Sequence edits to an antibody Fv directed at ClpS

The starting design is an antibody Fv that sits on a mostly helical, largely acidic face of the Clp protease adaptor ClpS from Bacteroidales. All structures and outcomes described here are predictions, and none rests on a binding measurement. Residues are numbered sequentially along each chain.

Target sequence: MSNHYFDKPDKGSNLEEKKEKTHSLILYNDDHNEYDFVIECLIDICNHAKCQAEQCTLIAHHNGKCDVKKGDLKTLDEMRNDLIIKGLNAEIVNNN

Starting design: VH: QVQLQESGPGLVAPSQSLSITCTVSGFSLSRSTVNWVRQPPGKGLEWLGMIWGMGRTAYNSALKSRLSISKDNSKSQVFLKMNSLHTDDTARYYCARSEFMAIGYWGQGTTVTVSS VL: DIVLTQSPASLSASVGETVTITCRASGNIGIDLAWYQQKQGKSPQLLVYYAIYLADGVPSRFSGSGSGTQYSLKINSLQPDDFGSYYCQHYWSTPYTFGGGTKLEIK

Predicted complex (target, then binder):
Amino acid sequence: MSNHYFDKPDKGSNLEEKKEKTHSLILYNDDHNEYDFVIECLIDICNHAKCQAEQCTLIAHHNGKCDVKKGDLKTLDEMRNDLIIKGLNAEIVNNN
Amino acid sequence: QVQLQESGPGLVAPSQSLSITCTVSGFSLSRSTVNWVRQPPGKGLEWLGMIWGMGRTAYNSALKSRLSISKDNSKSQVFLKMNSLHTDDTARYYCARSEFMAIGYWGQGTTVTVSS
Amino acid sequence: DIVLTQSPASLSASVGETVTITCRASGNIGIDLAWYQQKQGKSPQLLVYYAIYLADGVPSRFSGSGSGTQYSLKINSLQPDDFGSYYCQHYWSTPYTFGGGTKLEIK
Repeated sequence: MSNHYFDKPDKGSNLEEKKEKTHSLILYNDDHNEYDFVIECLIDICNHAKCQAEQCTLIAHHNGKCDVKKGDLKTLDEMRNDLIIKGLNAEIVNNN
Repeated sequence: QVQLQESGPGLVAPSQSLSITCTVSGFSLSRSTVNWVRQPPGKGLEWLGMIWGMGRTAYNSALKSRLSISKDNSKSQVFLKMNSLHTDDTARYYCARSEFMAIGYWGQGTTVTVSS
Repeated sequence: DIVLTQSPASLSASVGETVTITCRASGNIGIDLAWYQQKQGKSPQLLVYYAIYLADGVPSRFSGSGSGTQYSLKINSLQPDDFGSYYCQHYWSTPYTFGGGTKLEIK
């Protein structure tokens, strides 16, 4: 039973997509990093367009933090480590 | 205190090259963006280019073939070089540090006159 | 390249008046617009960034507005210290460009 072709792939696809976006990468504001440098890092490390990086950095500046990327834990962990190497304050949170 | 100071040649002949040094203090060049802006006598402001903290540059499209921006982070210096000068390049030249992507901290500028 | 057109090119006003200077962009620049003041013989100083935020130390009688392609700088209750030249500038995409300037003179 259960031809995987029509039902199982769709359900599996939905589950994989949900699992893939179970986490968020949170950037925290701090007084040690220049505004423009944060934007440069979000573009380079998180693959933001300039306007997205500007928006996220402005939100973090005013609200203390910003969700800068959603994804799976493995992908976000690489980004978080790269941000930390640059001296930024970032953490991963579970959305679930 | 954030400070920027331009040092240039004053008078330069046409067809020669211009070199201006911007010496900075109160911030780190490796984590800040510096712009170059000029103003011809009695005229408005013209953006020349910038260098990001990690070293990426961008230039005024009309001048790109003649401009080079570089820096030495350890000496706290930013350099502007412009080749093939014309009398139209006579201006006051500023280096300036970005703040919120706008240009928040300006040097006093240095006047360069291109004359034969 | 994005062209910024300022209006008016010059303006005469009295102390205590309210004035508005406009800046129009030839293409969308979102909120990536700054305003600068330049007094005779001095370097420019940042007044407004991201279209609406006042730079540190700028009096609240200054205000910026606009988005997209239309922007304004308003100066309420002009003071003697406010006379000089005003420039808009975008930083949406390179090259960045300045407007042509507005000279604000005492009447």

In CDR-H3, heavy-chain Phe100 rests against target Tyr35 and His61, and heavy-chain Met101 lies across target Tyr35, Asp36 and Ile39, with its backbone hydrogen-bonded to Asp36. Heavy-chain Arg31, Trp52 and Met54 cover the area around target Phe37 and Glu40, while heavy-chain Arg97 pairs with target Glu34. Light-chain Tyr50 meets target Tyr35, Glu54 and Leu58, and light-chain Asp32 forms a salt bridge with target Lys50. Each variant is compared with the parent sequence, meaning the best design up to that point.

Heavy-chain R31N/S32T/G53L is predicted to bind far worse than the starting design. Arg31 hydrogen-bonds to target Asn33 and the backbone of target Lys86, whereas Asn31 only grazes target Glu34 and Phe37. Thr32 leans on target Glu34, and Leu53 settles against target Phe37 and Glu40, which heavy-chain Met54 loses as partners. The leucine may displace its neighbor, but the effects of the edits cannot be separated.

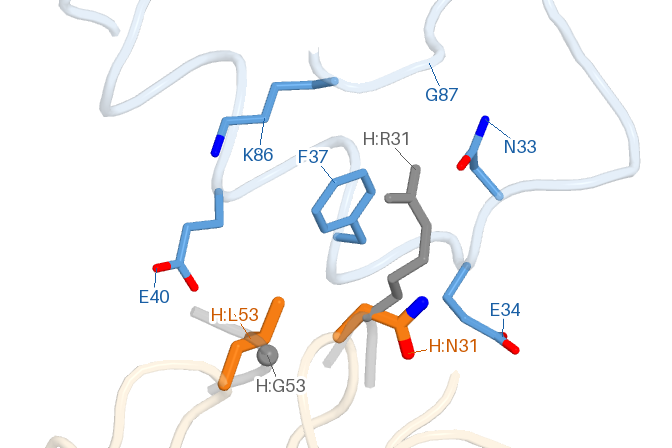
Heavy-chain R31N and G53L near target Asn33, Phe37, Glu40 and Lys86, with old side chains in gray, new ones in orange and target residues in blue. The close-ups each come from a single predicted structure, whose polar contacts are dashed; the description keeps to bonds found in a majority of the models.

Light-chain Y50R is a poorer predicted binder. Arginine keeps the hydrogen bond to target Tyr35 and the contact with target Leu58, but gives up packing against Tyr35 and all contact with target Glu54, despite its complementary charge. A new backbone hydrogen bond from heavy-chain Phe100 to target Asp36 apparently does not compensate.

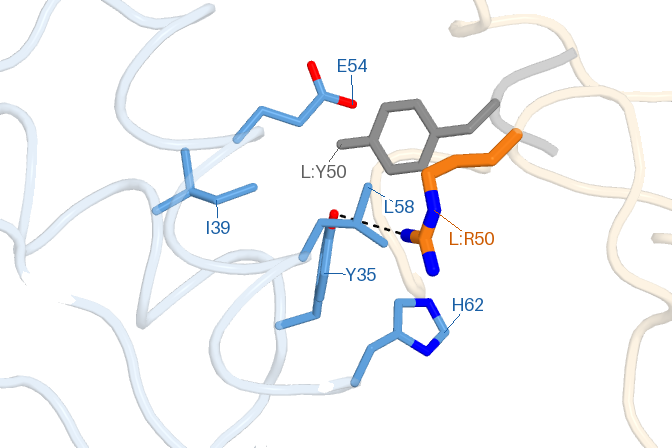
Light-chain Y50R beside target Tyr35, Glu54 and Leu58.

Heavy-chain G55N/F100L with light-chain Y91F is predicted to destabilize the complex severely. In the parent sequence, Gly55 skims target Glu40, Phe100 contacts target Tyr35 and His61, and the Tyr91 backbone bonds to target Lys50. The variant cannot be placed reliably on the target, so its contacts are unknown and no single edit can be blamed.

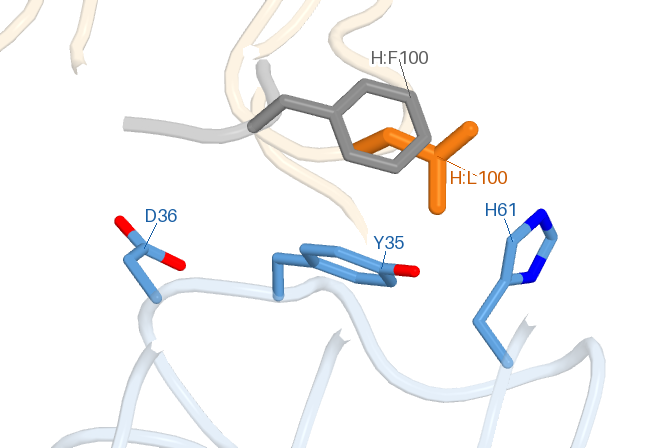
Heavy-chain F100L with target Tyr35, Asp36 and His61.

Heavy-chain M101G is predicted to diminish binding sharply. It removes the side chain that covers target Tyr35, Asp36 and Ile39, and no dependable binding mode emerges. Glycine probably leaves a gap in the interface and may also loosen the loop that bonds to Asp36.

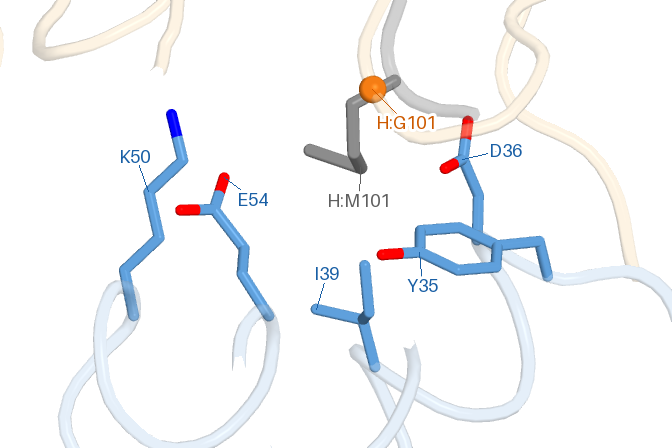
Heavy-chain M101G among target Tyr35, Asp36, Ile39 and Glu54.

Heavy-chain R97H is a better predicted binder and becomes the parent sequence. The salt bridge to target Glu34 gives way to a hydrogen bond. Heavy-chain Ser32 now also bonds to Glu34, and heavy-chain Thr33 comes against target Asp36. The shorter histidine may let CDR-H1 approach more closely, which could outweigh the loss of a charge pair.

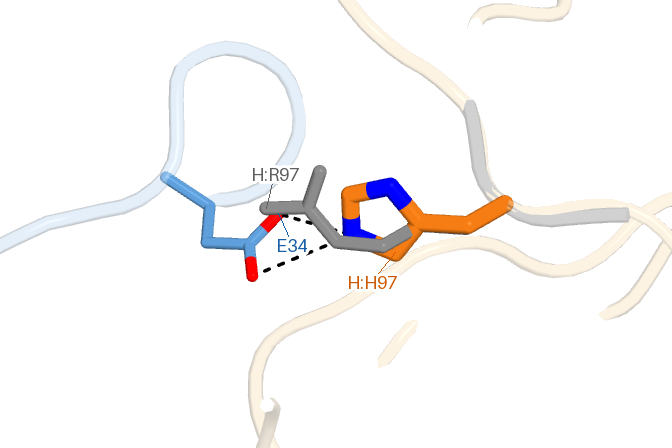
Heavy-chain R97H next to target Glu34.

Heavy-chain T33I/F100Y with light-chain Y53F is predicted to stabilize the complex, and all three edits are carried forward. Ile33 and Phe53 keep their predecessors' contacts with target Asp36 and His62, respectively. Tyr100 stays on target Tyr35, leaves target His61 and gains a backbone hydrogen bond to Asp36, while heavy-chain Met54 extends to target Asp44. Against this, heavy-chain His97 loses its bond to target Glu34, and target Tyr35 loses its bond to light-chain Tyr50 and its contact with heavy-chain Met101. These mixed changes do not single out a cause.

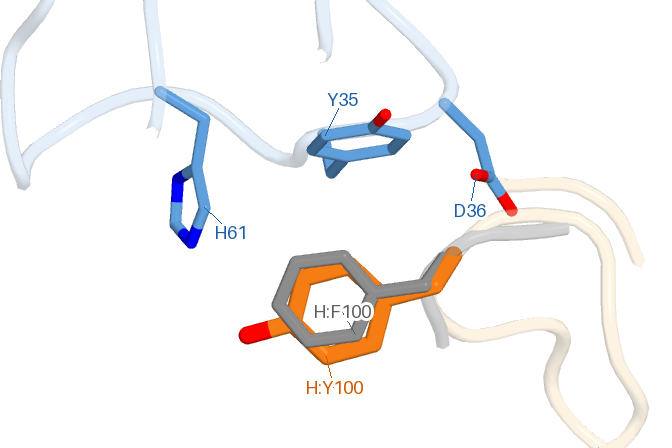
Heavy-chain F100Y with target Tyr35, Asp36 and His61.

Heavy-chain S98H is a much poorer predicted binder than the new parent sequence. Serine hydrogen-bonds to target Asp36, which histidine hardly contacts. The bond from the heavy-chain Tyr100 backbone to Asp36 also disappears, as does the contact of heavy-chain Met54 with target Asp44. The ring seems too bulky for this site.

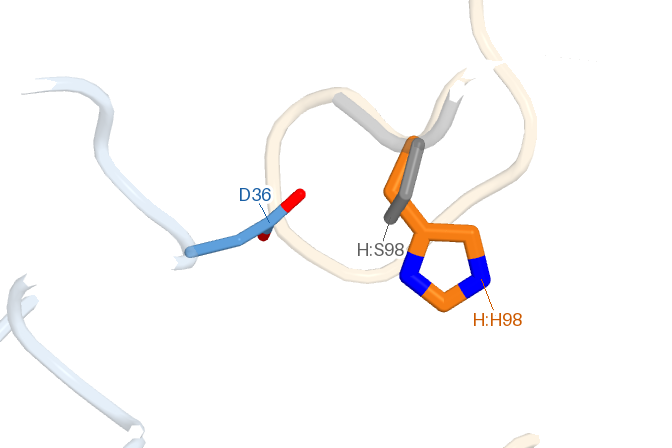
Heavy-chain S98H beside target Asp36.

Heavy-chain A58G leaves predicted binding essentially unchanged and is not kept. Neither alanine nor glycine makes a persistent contact with the target from this CDR-H2 position, consistent with the methyl group mattering little.

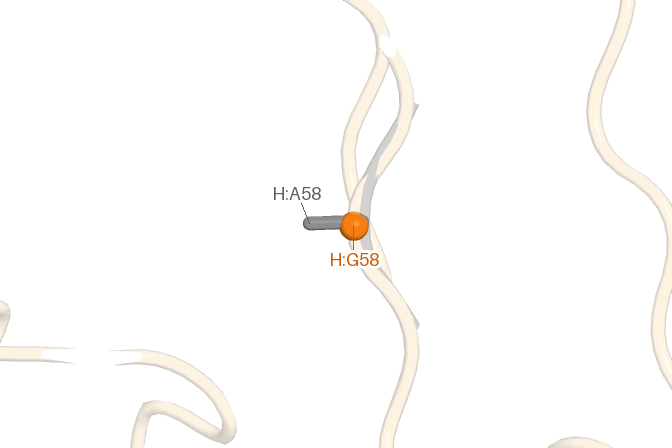
Heavy-chain A58G, with no target residue near enough to draw.

With heavy-chain M101R, the Fv is predicted to bind far worse. Methionine in the parent sequence lies against target Asp36, Ile39 and Glu54, while the arginine variant finds no trustworthy placement. Although the nearby acids might seem to invite a positive charge, this result and the glycine one suggest a need for nonpolar bulk.

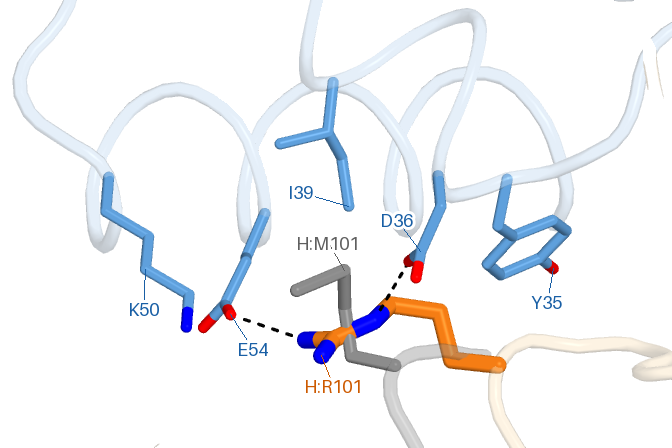
Heavy-chain M101R among target Tyr35, Asp36, Ile39 and Glu54.

Light-chain Y50E is predicted to diminish binding. Tyrosine spans target Tyr35, Glu54 and Leu58 and hydrogen-bonds to Glu54, whereas glutamate merely brushes Leu58. Loss of the ring is the likely cost, as with arginine, and repulsion from Glu54 may add to it.

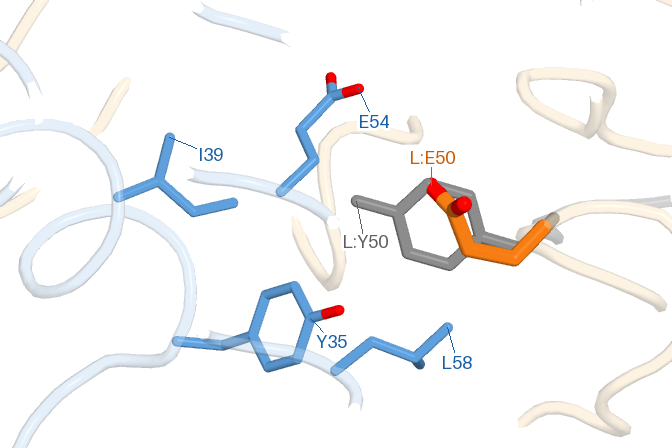
Light-chain Y50E facing target Tyr35, Glu54 and Leu58.

Heavy-chain R31W is predicted to destabilize the complex. Tryptophan lies against target Glu34 and Phe37 but lacks arginine's hydrogen bonds to target Asn33 and the Lys86 backbone. Elsewhere, heavy-chain Ser98 releases target Asp36, and heavy-chain Arg56 gains a salt bridge to target Asp44. Aromatic surface appears to be a poor exchange for the polar links.

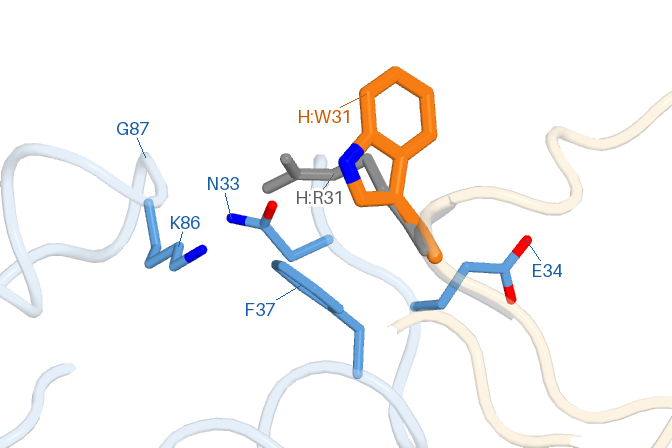
Heavy-chain R31W near target Asn33, Glu34, Phe37 and Lys86.

Light-chain Y50L is a far poorer predicted binder. Its position on the target is too uncertain for contacts to be read. Leucine has neither the flat ring nor the hydroxyl with which tyrosine can engage target Glu54, so hydrophobicity alone seems insufficient. The contacts do not explain why it fares worse than the charged replacements.

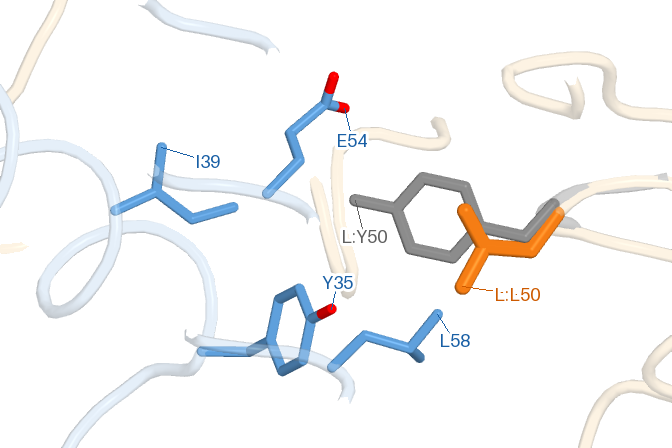
Light-chain Y50L, laid onto the earlier design's pose, with target Tyr35, Glu54 and Leu58.

Heavy-chain Y100L is predicted to bind worse. Leucine still touches target Tyr35, but target Asp36 loses its hydrogen bonds to this residue's backbone and to heavy-chain Ser98. An aromatic ring here may help hold CDR-H3 in a shape that suits Asp36.

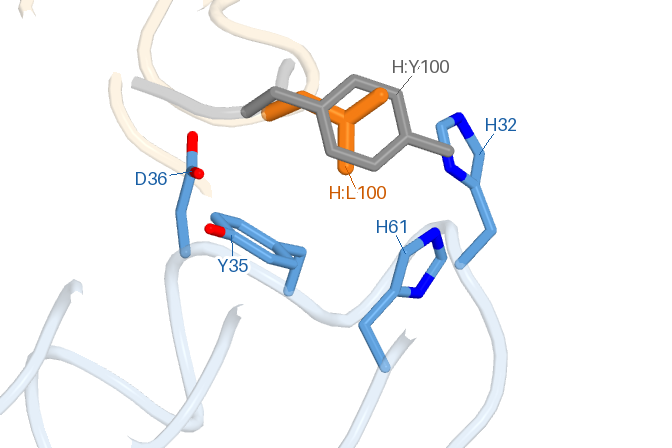
Heavy-chain Y100L with target His32, Tyr35, Asp36 and His61.

Heavy-chain S32R/W52S/E99R is predicted to diminish binding greatly. Arg32 turns a hydrogen bond with target Glu34 into a salt bridge, and heavy-chain Arg56 pairs with target Glu40 and Asp44. Arg99, like the glutamate before it, scarcely reaches target Asp36. Ser52 bonds to Glu40 but forfeits tryptophan's packing against target Ile39 and Glu40, and heavy-chain Tyr100 loses its backbone bond to Asp36. Added charge pairs apparently cannot offset these losses, although no edit is tested alone.

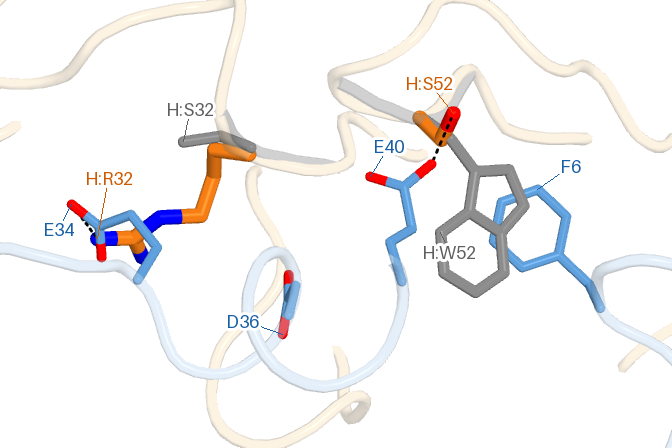
Heavy-chain W52S and S32R near target Glu34, Asp36 and Glu40, with the old binder laid onto the new pose.

Heavy-chain S98N gives a poorer predicted binder. Asparagine preserves the hydrogen bond to target Asp36, while heavy-chain Met101 shifts from target Glu54 to Tyr35 and light-chain Tyr50 regains its bond to Tyr35. These contacts offer no clear explanation, though the histidine result also points to a preference for a small residue.

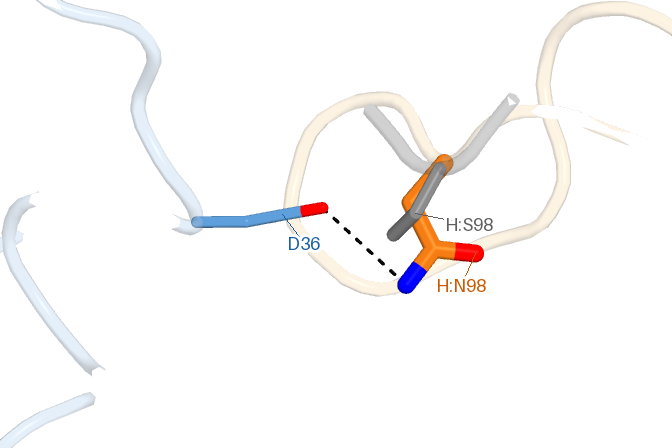
Heavy-chain S98N beside target Asp36.

Light-chain T94D is predicted to boost binding and is retained. Neither threonine nor aspartate holds a lasting contact with the target, so direct interactions do not account for the gain. An effect on CDR-L3 shape or on longer-range electrostatics is possible.

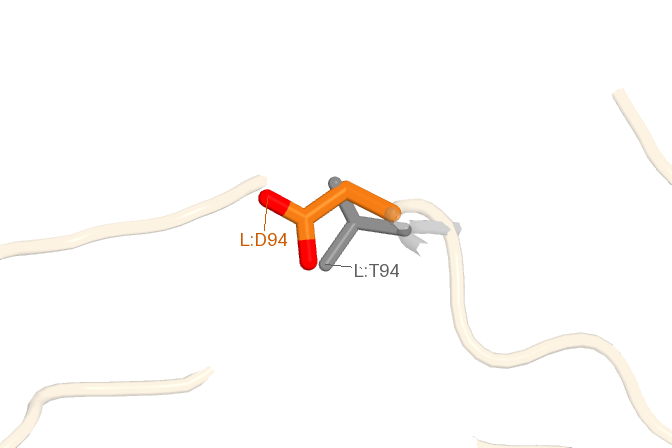
Light-chain T94D, with no target residue close enough to show.

The best design overall combines heavy-chain T33I/R97H/F100Y with light-chain Y53F/T94D. It is predicted to bind far better than the starting design, and its interface is modelled with confidence.

Final design: VH: QVQLQESGPGLVAPSQSLSITCTVSGFSLSRSIVNWVRQPPGKGLEWLGMIWGMGRTAYNSALKSRLSISKDNSKSQVFLKMNSLHTDDTARYYCAHSEYMAIGYWGQGTTVTVSS VL: DIVLTQSPASLSASVGETVTITCRASGNIGIDLAWYQQKQGKSPQLLVYYAIFLADGVPSRFSGSGSGTQYSLKINSLQPDDFGSYYCQHYWSDPYTFGGGTKLEIK

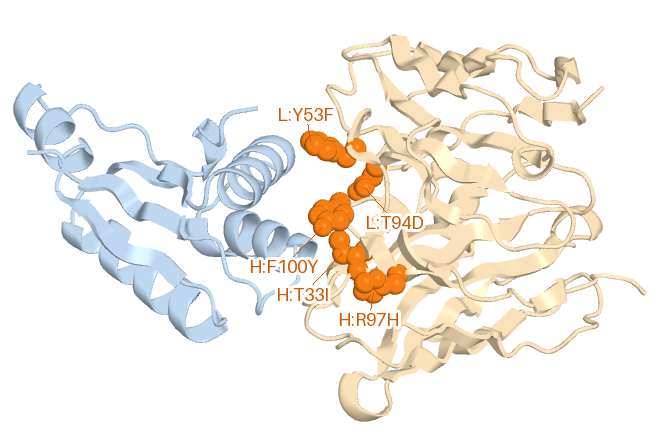
The whole final complex, with the target in pale blue, the binder in pale orange and side chains that differ from the start as orange spheres.

The predictions favor a binder that fits closely around target Tyr35 and Asp36. In the heavy chain, this calls for a small hydrogen-bonding residue at 98, an aromatic one at 100 and methionine's flexible, nonpolar side chain at 101, with the backbones of the last two bonding to Asp36. Histidine is preferred to arginine at heavy-chain 97. To one side, heavy-chain Arg31 supplies a long polar reach to target Asn33 and Lys86, and heavy-chain Trp52 and Met54 provide bulk around target Glu40. To the other, light-chain 50 favors tyrosine against target Tyr35, Glu54 and Leu58, and light-chain Asp32 keeps its pairing with target Lys50. Aspartate is favored at light-chain 94 without a steady contact.

The changes to avoid, on these predictions, are enlarging heavy-chain Ser98, stripping or charging heavy-chain Met101, and giving up heavy-chain Arg31 or the interface's aromatic rings. Although this face of ClpS is acidic, every variant that introduces arginine is predicted to bind worse, which suggests that close packing and well-placed hydrogen bonds matter more here than added positive charge.